Student: The binder covers an exposed strand of its target, cytokinin riboside 5'-monophosphate phosphoribohydrolase from Bacillota, along with the neighbouring loops and helices.

The target is: MKITVYLGSSFGNDPIYKENIIELGHWLAKQKHQLIYGGSKDGLMGVLADTVLADGGEVYGIIPLDFKKREKAHLHLTDLTLVADMDERKRLLMDNGELFLAFPGGPGTLEEIVQAFSWARIGLHHKPCLFLNLNGYYNPLKELFDQMVTTGFLRQEDRDKAIFVDDLKALQKFVKAYQSEENDRSQSFICK

The starting minibinder, our first reference, is: QPRPRRVRVLLTPQHIANLRRYFRENGDPRFDLDDFDLDDLRSFLSGRSRVRYRRSGDGRSYLDIRIDRDDRNAADNVRRVIDFAYLLLHRFV

Predicted structure:
Amino acid sequence: MKITVYLGSSFGNDPIYKENIIELGHWLAKQKHQLIYGGSKDGLMGVLADTVLADGGEVYGIIPLDFKKREKAHLHLTDLTLVADMDERKRLLMDNGELFLAFPGGPGTLEEIVQAFSWARIGLHHKPCLFLNLNGYYNPLKELFDQMVTTGFLRQEDRDKAIFVDDLKALQKFVKAYQSEENDRSQSFICK
Amino acid sequence: QPRPRRVRVLLTPQHIANLRRYFRENGDPRFDLDDFDLDDLRSFLSGRSRVRYRRSGDGRSYLDIRIDRDDRNAADNVRRVIDFAYLLLHRFV
């Protein structure tokens, strides 16, 4: 399955982030999921890409060609797509993925996953939007989304499209269940 | 099975239109999107890299550059494609 992981180039201030990105990378490669990501060699992005590549997995990067970001490009990916700007990058990251995962990260990560969630809400796609809520990192956002529901700015059915998982074990459970449902749909279609 | 390294440059419709206008006005017969001869790009690349214009099923147009994984200059060639793409996309904005 093609999994887009939204994440930043920072390591954060806790070793849990690097530890979990390494474990995520091993899991992606072992399950033969294809990683789609922002294309940078730096920080958590670089560690994730390097882990998947070292395990023999496939990594697809999409990087914008502004003056500074072209120096950050990972040069060893399975596939690197070069785009003119961030709007094209965000669109391809969404279009190429079959499931979206936000790792703990900064405002750019939030922008990317919230765009995917917002487009799911209005029916432009039907792909799962997941937040990896390590040590409650996304609790403030979850509370804000719940507040949007209680104040009448978001329907509960749309809120439910933003899926918060507390750890990698919960993430892996979700992805396996989702794949099983997709496989059953494919089997039913073939049988018809 | 060895996977070829691939670098793709996403071309917008405006980039394509600007490229066609540039070569029409400047009389360069070597530039044709359907028969895109990239001798200039190949002069930046070492080894057995291959360059093609491709239109994908999603309606997007790309320069598709296949990098030989066994070429010890593969990372340098990826860097050179990045630098070329930067000039391409900024020159014809």
């Amino acid at each position: 399955m093609k999994i887009t992981v939204y994440l930043g180039s920072s390591f954060g201030n806790d070793p849990i982030y690097k530890e979990n990105i390494i474990e995520l990378g091993h899991w992606l490669a072992k399950q033969k999921h294809q990683l789609i990501y922002g294309g940078s060699k730096d920080g958590l992005m670089g560690v994730l890409a390097d882990t998947v590549l070292a395990d023999g997995g496939e990594v697809y990067g999409i990087i914008p060609l502004d003056f500074k970001k072209r120096e950050k490009a990972h040069l060893h990916l399975t596939d690197l797509t070069l785009v003119a700007d961030m709007d094209e990058r965000k669109r391809l990251l969404m279009d190429n993925g079959e499931l979206f995962l936000a790792f703990p990260g900064g405002p750019g990560t939030l922008e990317e996953i919230v765009q995917a969630f917002s487009w799911a809400r209005i029916g432009l796609h039907h792909k799962p939007c997941l937040f990896l809520n390590l040590n409650g990192y996304y609790n403030p956002l979850k509370e804000l989304f719940d507040q949007m529901v209680t104040t009448g700015f978001l329907r509960q059915e749309d809120r439910d499209k933003a899926i918060f998982v507390d750890d990698l074990k919960a993430l892996q459970k979700f992805v396996k269940a989702y794949q099983s449902e997709e496989n059953d749909r494919s089997q039913s279609f073939i049988c018809k | 099975q060895p996977r070829p390294r691939r670098v793709r440059v996403l071309l917008t419709p405006q980039h394509i239109a600007n490229l066609r206008r540039y070569f029409r006005e400047n009389g360069d017969p070597r530039f044709d999107l359907d028969d895109f001869d990239l001798d200039d790009l190949r002069s930046f690349l070492s080894g057995r890299s291959r360059v093609r214009y491709r239109r994908s099923g999603d309606g997007r147009s790309y320069l598709d550059i296949r990098i030989d994984r066994d070429d010890r200059n593969a990372a340098d060639n990826v860097r050179r494609v990045i630098d070329f793409a930067y000039l391409l996309l900024h020159r014809f904005v």

How do they meet?

Tutor: All structures and outcomes here are computed predictions, untested by experiment. The binder's first strand pairs with the target's, and binder R6 and R8 form salt bridges with target D79. The binder's third helix lies over target L65, R70, L75 and L82.

Student: What do the binder changes R3->N, R60->I and Y62->E do?

Tutor: Predicted affinity decreases. Binder R3 loses its salt bridge to target E58, and binder R60 its bridge to target D95 and its packing on L92. Those losses may be the cause, since binder Y62 hardly reaches the target.

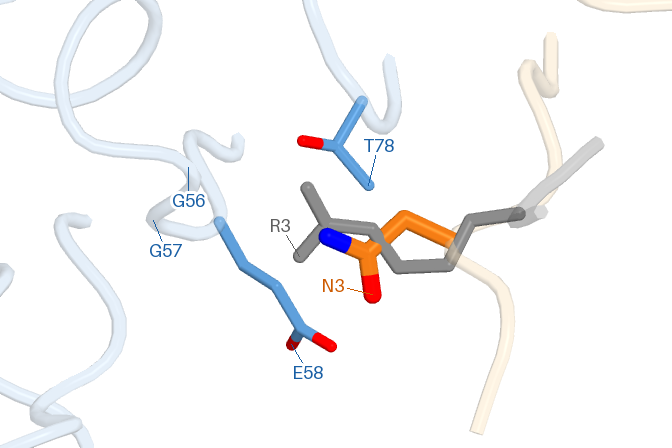
R3->N near target E58 and T78, with the old side chain gray, the new one orange and target residues blue. The close-ups each come from a single predicted structure, whose polar contacts are dashed; the text follows the consensus of the predictions, so the two can differ.

Student: And R8->P, L10->F and A85->E?

Tutor: Predicted affinity decreases sharply, and the mutant cannot be placed reliably on the target. Proline lacks a backbone NH, so it plausibly disrupts the strand pairing that binder R8 makes with target L80 and L82, though the other changes may contribute.

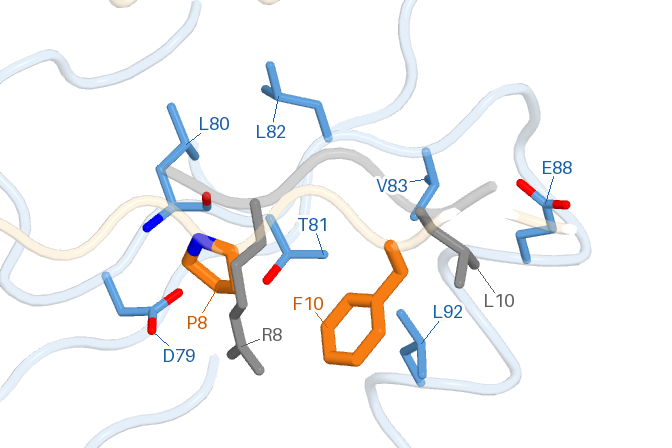
R8->P and L10->F laid onto the reference pose, beside target D79 to V83 and E88.

Student: What about V7->W, R8->M and R79->F?

Tutor: There is a large decrease in predicted affinity. Binder M8 keeps the backbone pairing but has no charge to offer target D79. Binder position 7 shifts from target L82 to L75 and L80, while binder F79 meets target R70. Binder V78 and Y86 lose their contacts with target L75 and R70, suggesting that the new rings displace existing partners.

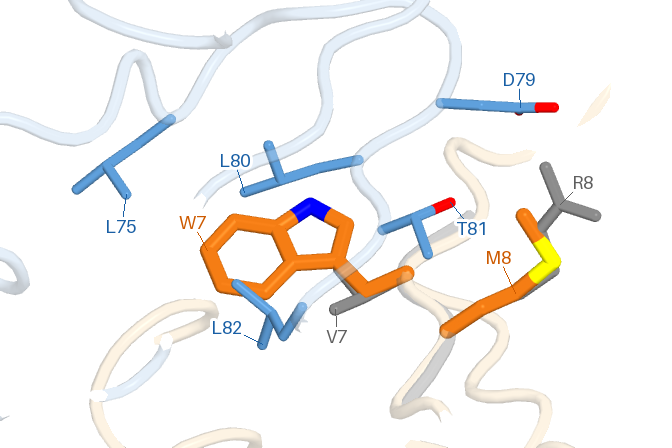
R8->M and V7->W with target L75, D79, L80 and L82.

Student: How does the mutant with R8->A, L10->Q and Y86->R fare?

Tutor: Its predicted affinity decreases. Binder Q10 adds hydrogen bonds to target A84 and E88, but position 8 loses its salt bridge, and binder positions 82 and 86 stop packing against target R70. The new polar contacts apparently do not compensate.

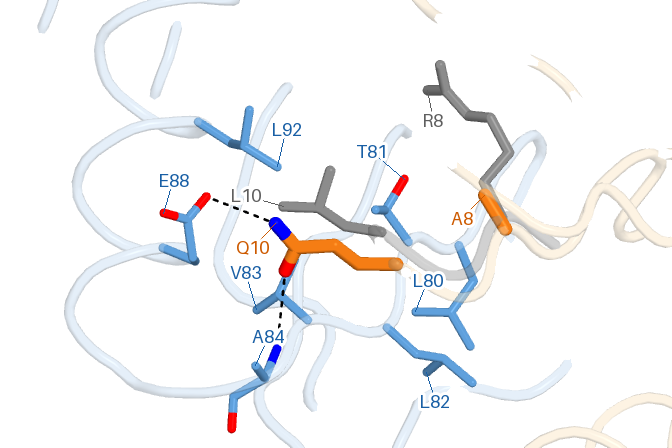
L10->Q and R8->A with target T81, V83, A84 and E88.

Student: What happens with R5->Y, R60->K and R79->Y?

Tutor: Predicted affinity is about unchanged, and the reference stays. Binder K60 preserves the contacts with target D95 and L92, so another long, positive side chain seems to serve. Binder Y5 rests on target H76 as arginine does, and binder Y79 finds no steady partner.

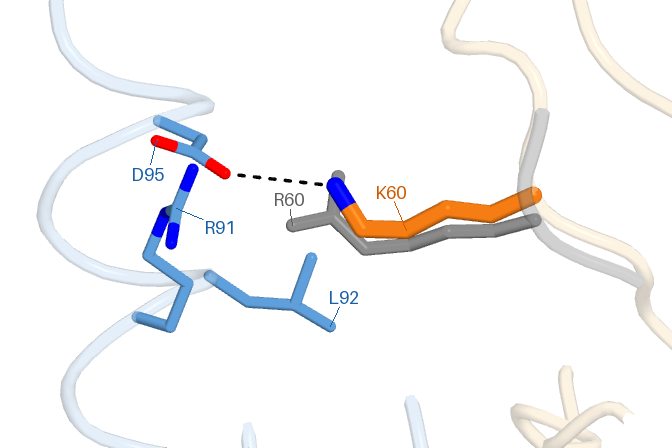
R60->K with target R91, L92 and D95.

Student: And R5->Y with R8->T and A75->L?

Tutor: This decreases predicted affinity. The binder's new leucine adds contact with target H76, but binder T8 loses the bridge to target D79. Since R5->Y is tolerated in the previous mutant, the other two changes are likelier causes.

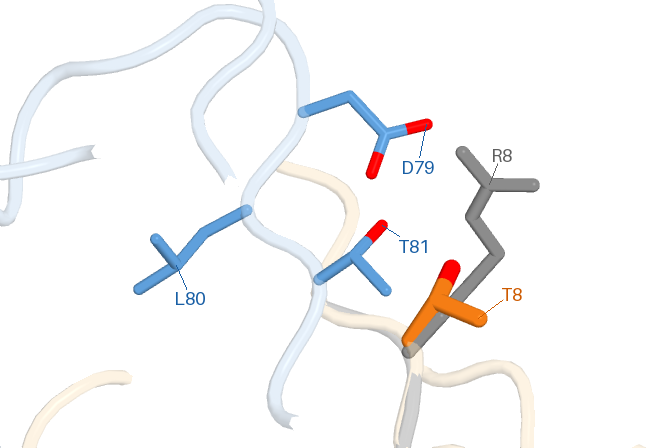
R8->T with target D79, L80 and T81.

Student: What comes of A75->F, I82->M and Y86->I?

Tutor: Predicted affinity decreases. The new side chains reach target H76, A73 and F67 respectively, while binder position 82 gives up target L80. The contacts do not clearly explain the result.

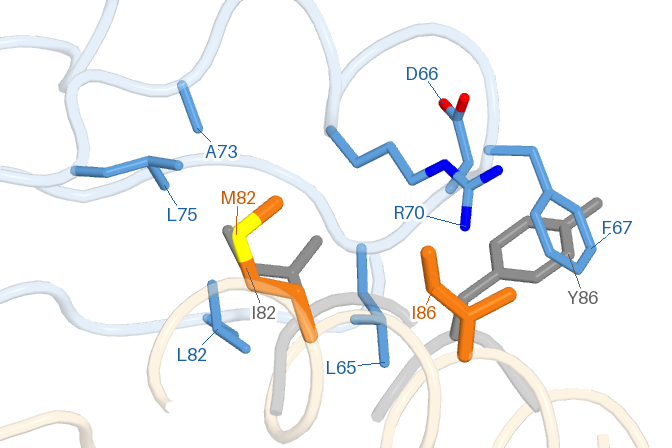
I82->M and Y86->I with target L65, F67, R70, A73 and L82.

Student: How about V9->F, A75->G and I82->S?

Tutor: Predicted affinity decreases greatly. Binder F9 gains packing on target L82, but binder G75 nearly loses target L75, and binder S82 cannot match isoleucine's packing on target R70, L80 and L82. Small residues probably leave this largely hydrophobic patch underfilled, and glycine may also loosen the helix.

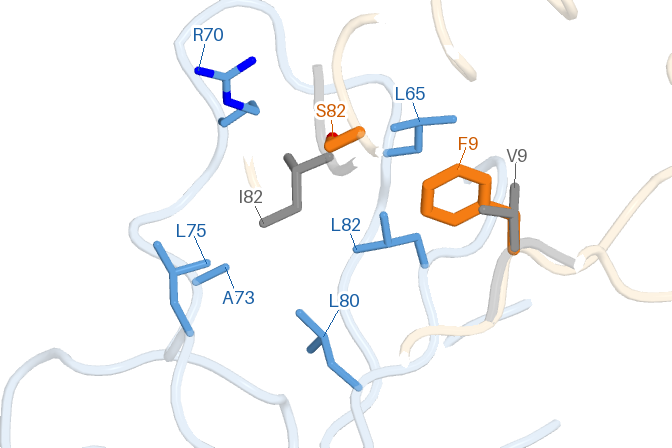
I82->S and V9->F with target L65, R70, L80 and L82.

Student: What do R3->L, R60->Y and V78->K give?

Tutor: A steep decrease in predicted affinity. The salt bridges to target E58 and D95 disappear, as does binder R6's backbone bond to target T78. Binder K78 still touches target L75, but a charge beside that leucine may carry a further cost.

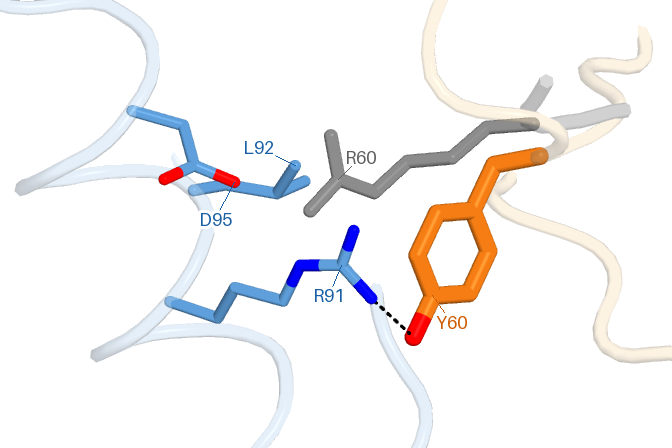
R60->Y with target R91, L92 and D95.

Student: And R3->W, A75->E and V78->Y?

Tutor: Here predicted affinity decreases. Binder Y78 extends to target L80, but binder W3 cannot form the bridge to target E58, and binder E75 leaves target L75. The bridge from binder R8 to target D79 also goes, so the losses seem to outweigh the added packing.

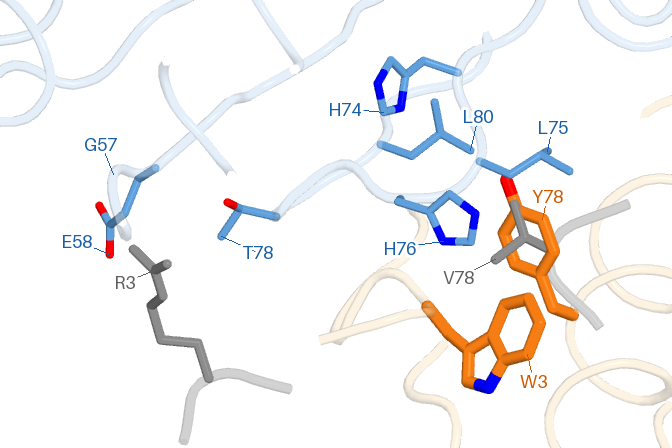
V78->Y and R3->W with target E58, L75 and L80.

Student: What about R5->I, L89->F and H90->F?

Tutor: Predicted affinity increases, and this mutant becomes the reference. Binder F89 keeps leucine's contacts with target L65 and A84 and adds L82 and V83. Where histidine only grazes target L65, binder F90 lies against target L65, D66 and A84. Binder I5 gives up packing on target H76. Fuller coverage of the hydrophobic patch by the rings is the likely explanation, although no change is isolated.

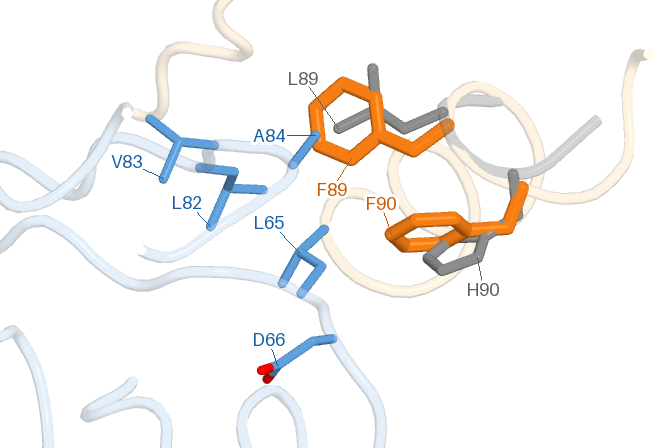
L89->F and H90->F with target L65, D66, L82, V83 and A84.

Student: What follows from R8->H, I82->L and Y86->S?

Tutor: Predicted affinity holds roughly level, so the changes are not kept. Binder H8 replaces the salt bridge to target D79 with a hydrogen bond. The new leucine packs much like isoleucine, and binder S86 loses target L65 but hydrogen bonds to target R70, which also gains a bridge from binder D83. These exchanges may balance out.

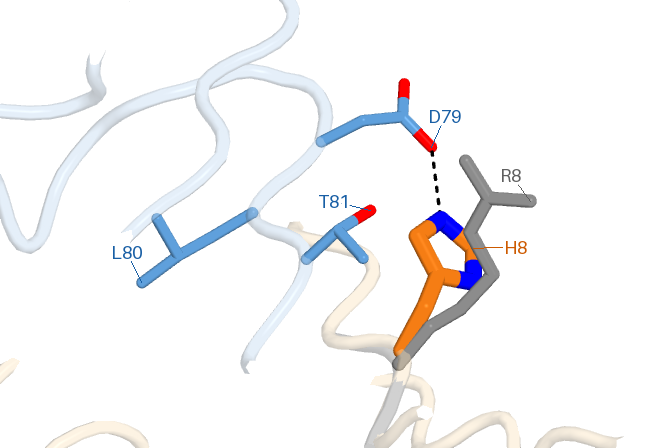
R8->H with target D79, L80 and T81.

Student: And R6->M, V7->K and H15->F?

Tutor: They decrease predicted affinity markedly. Binder M6 loses the salt bridge to target D79 and the backbone bond to T78. Binder K7 moves from target L82 to L80, bringing a charge among leucines, while binder F15 makes no lasting contact. A disturbed strand pairing is a reasonable inference.

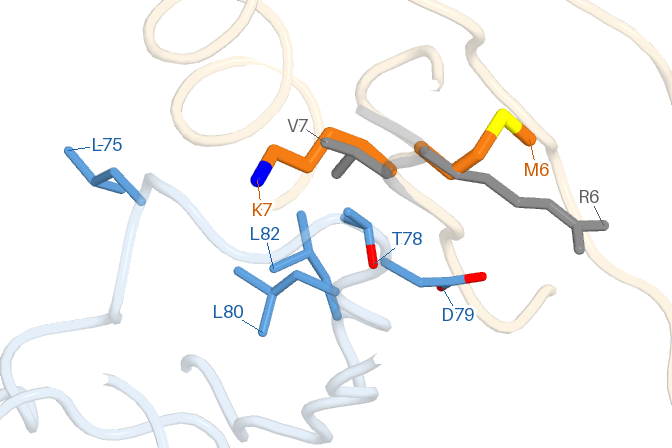
R6->M and V7->K with target T78, D79, L80 and L82.

Student: How do R8->A, V9->L and L10->F fare?

Tutor: Predicted affinity decreases by a wide margin. Binder A8 lacks the bridge to target D79, and binder F10 swings from target V83 and E88 toward T81 and L92. Although binder L9 gains target L82, binder A75 and Y86 each lose a contact, so bulk on the strand may unsettle the helix.

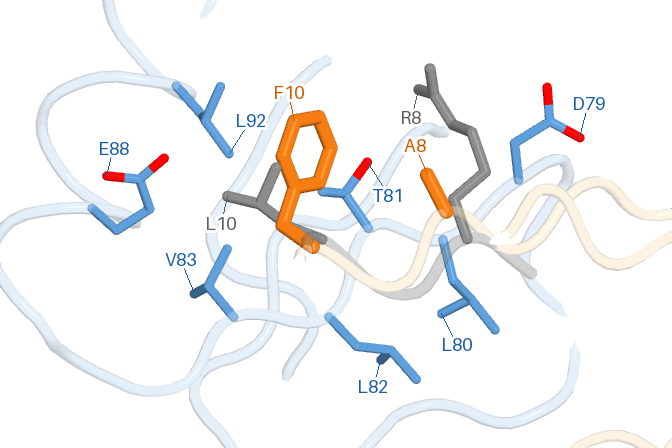
R8->A and L10->F with target D79, T81, V83, E88 and L92.

Student: What happens with V78->W, Y86->L and F89->I?

Tutor: The result is a large decrease in predicted affinity. Binder W78 spreads from target L75 onto A73, L80 and L82, but binder L86 only brushes target L65 and R70, and binder I89 loses target L82 and V83. Added bulk at one point of the helix apparently cannot replace packing further along.

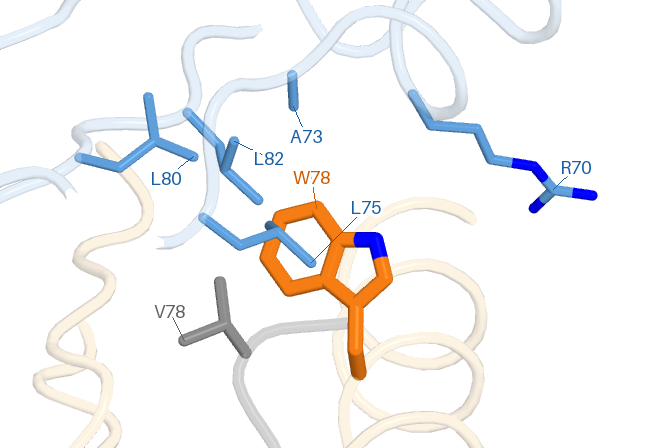
V78->W with target A73, L75, L80 and L82.

Student: And L38->Q, S46->G and D58->S?

Tutor: Predicted affinity increases, making this mutant the reference. None of these positions steadily touches the target before or after, and binder R8 even loses a hydrogen bond to target T81. The contacts do not explain the gain; an effect on the binder's own fold is possible.

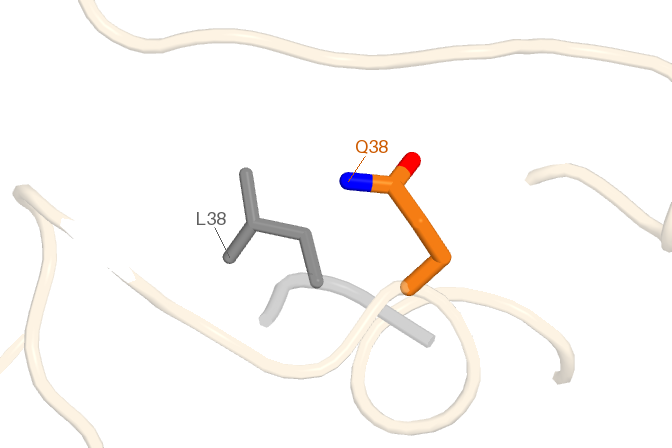
L38->Q, with the old binder laid onto the new pose and no target residue close enough to draw.

Student: What do L33->G, V81->T and L87->R do?

Tutor: They decrease predicted affinity. Binder position 81 skims target L82 as either residue, and the other two make no steady contact, so the interface offers no clear reason.

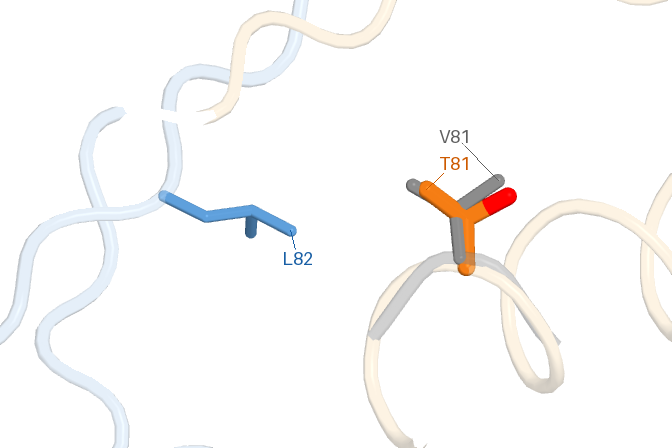
V81->T with target L82.

Student: How about P29->G, D70->R and V81->T?

Tutor: Predicted affinity decreases again. The two loop positions stay off the target, yet binder I82 loses target R70 and L80, and binder F90 loses target A84. Both of these mutants carry V81->T, so a polar residue there may disturb the helix, but both also put glycine in a loop.

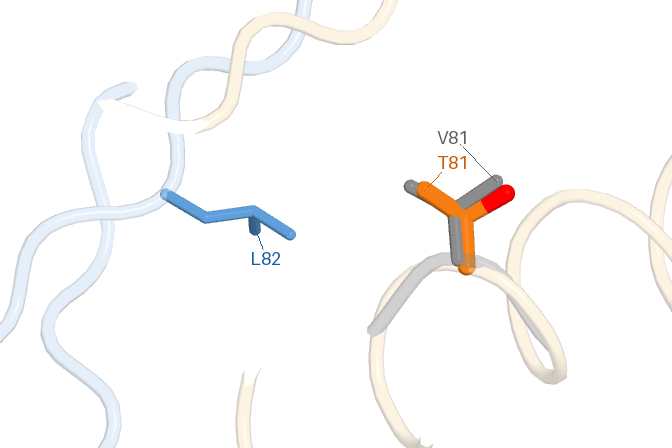
V81->T beside target L82.

Student: Which design comes out best overall?

Tutor: The one carrying R5->I, L89->F and H90->F together with L38->Q, S46->G and D58->S. Its predicted affinity increases greatly over the start, and its interface is modelled with confidence.

Its sequence is: QPRPIRVRVLLTPQHIANLRRYFRENGDPRFDLDDFDQDDLRSFLGGRSRVRYRRSGSGRSYLDIRIDRDDRNAADNVRRVIDFAYLLFFRFV

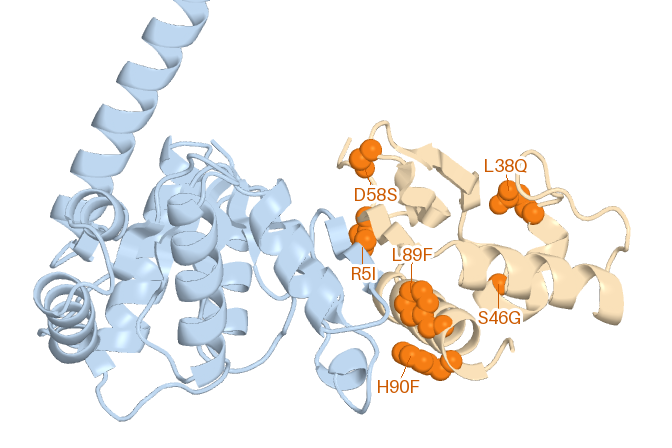
The whole final complex, with the target pale blue, the binder pale orange and side chains that differ from the start as orange spheres.

Student: So what does this target want from a binder?

Tutor: The predictions favor a strand that pairs with target T78, L80 and L82 through binder R6, R8 and L10, with moderately sized hydrophobic residues at binder positions 7 and 10. They favor positive partners for the target's acids: binder R3 for E58, binder R6 and R8 for D79, and arginine or lysine at binder position 60 for D95. A hydrogen-bonding histidine also appears tolerable at position 8.

On the binder's helix, they favor compact A75 and V78 against target L75, isoleucine or leucine at position 82, a residue at 86 that engages target R70, and phenylalanines at 89 and 90 over target L65 and A84. They disfavor proline in the pairing strand, leaving the acids unpartnered, charges against the target's leucines, serine at binder position 82, and large rings at binder positions 7, 10, 75 and 78. Because the changes come in groups, each preference remains an inference.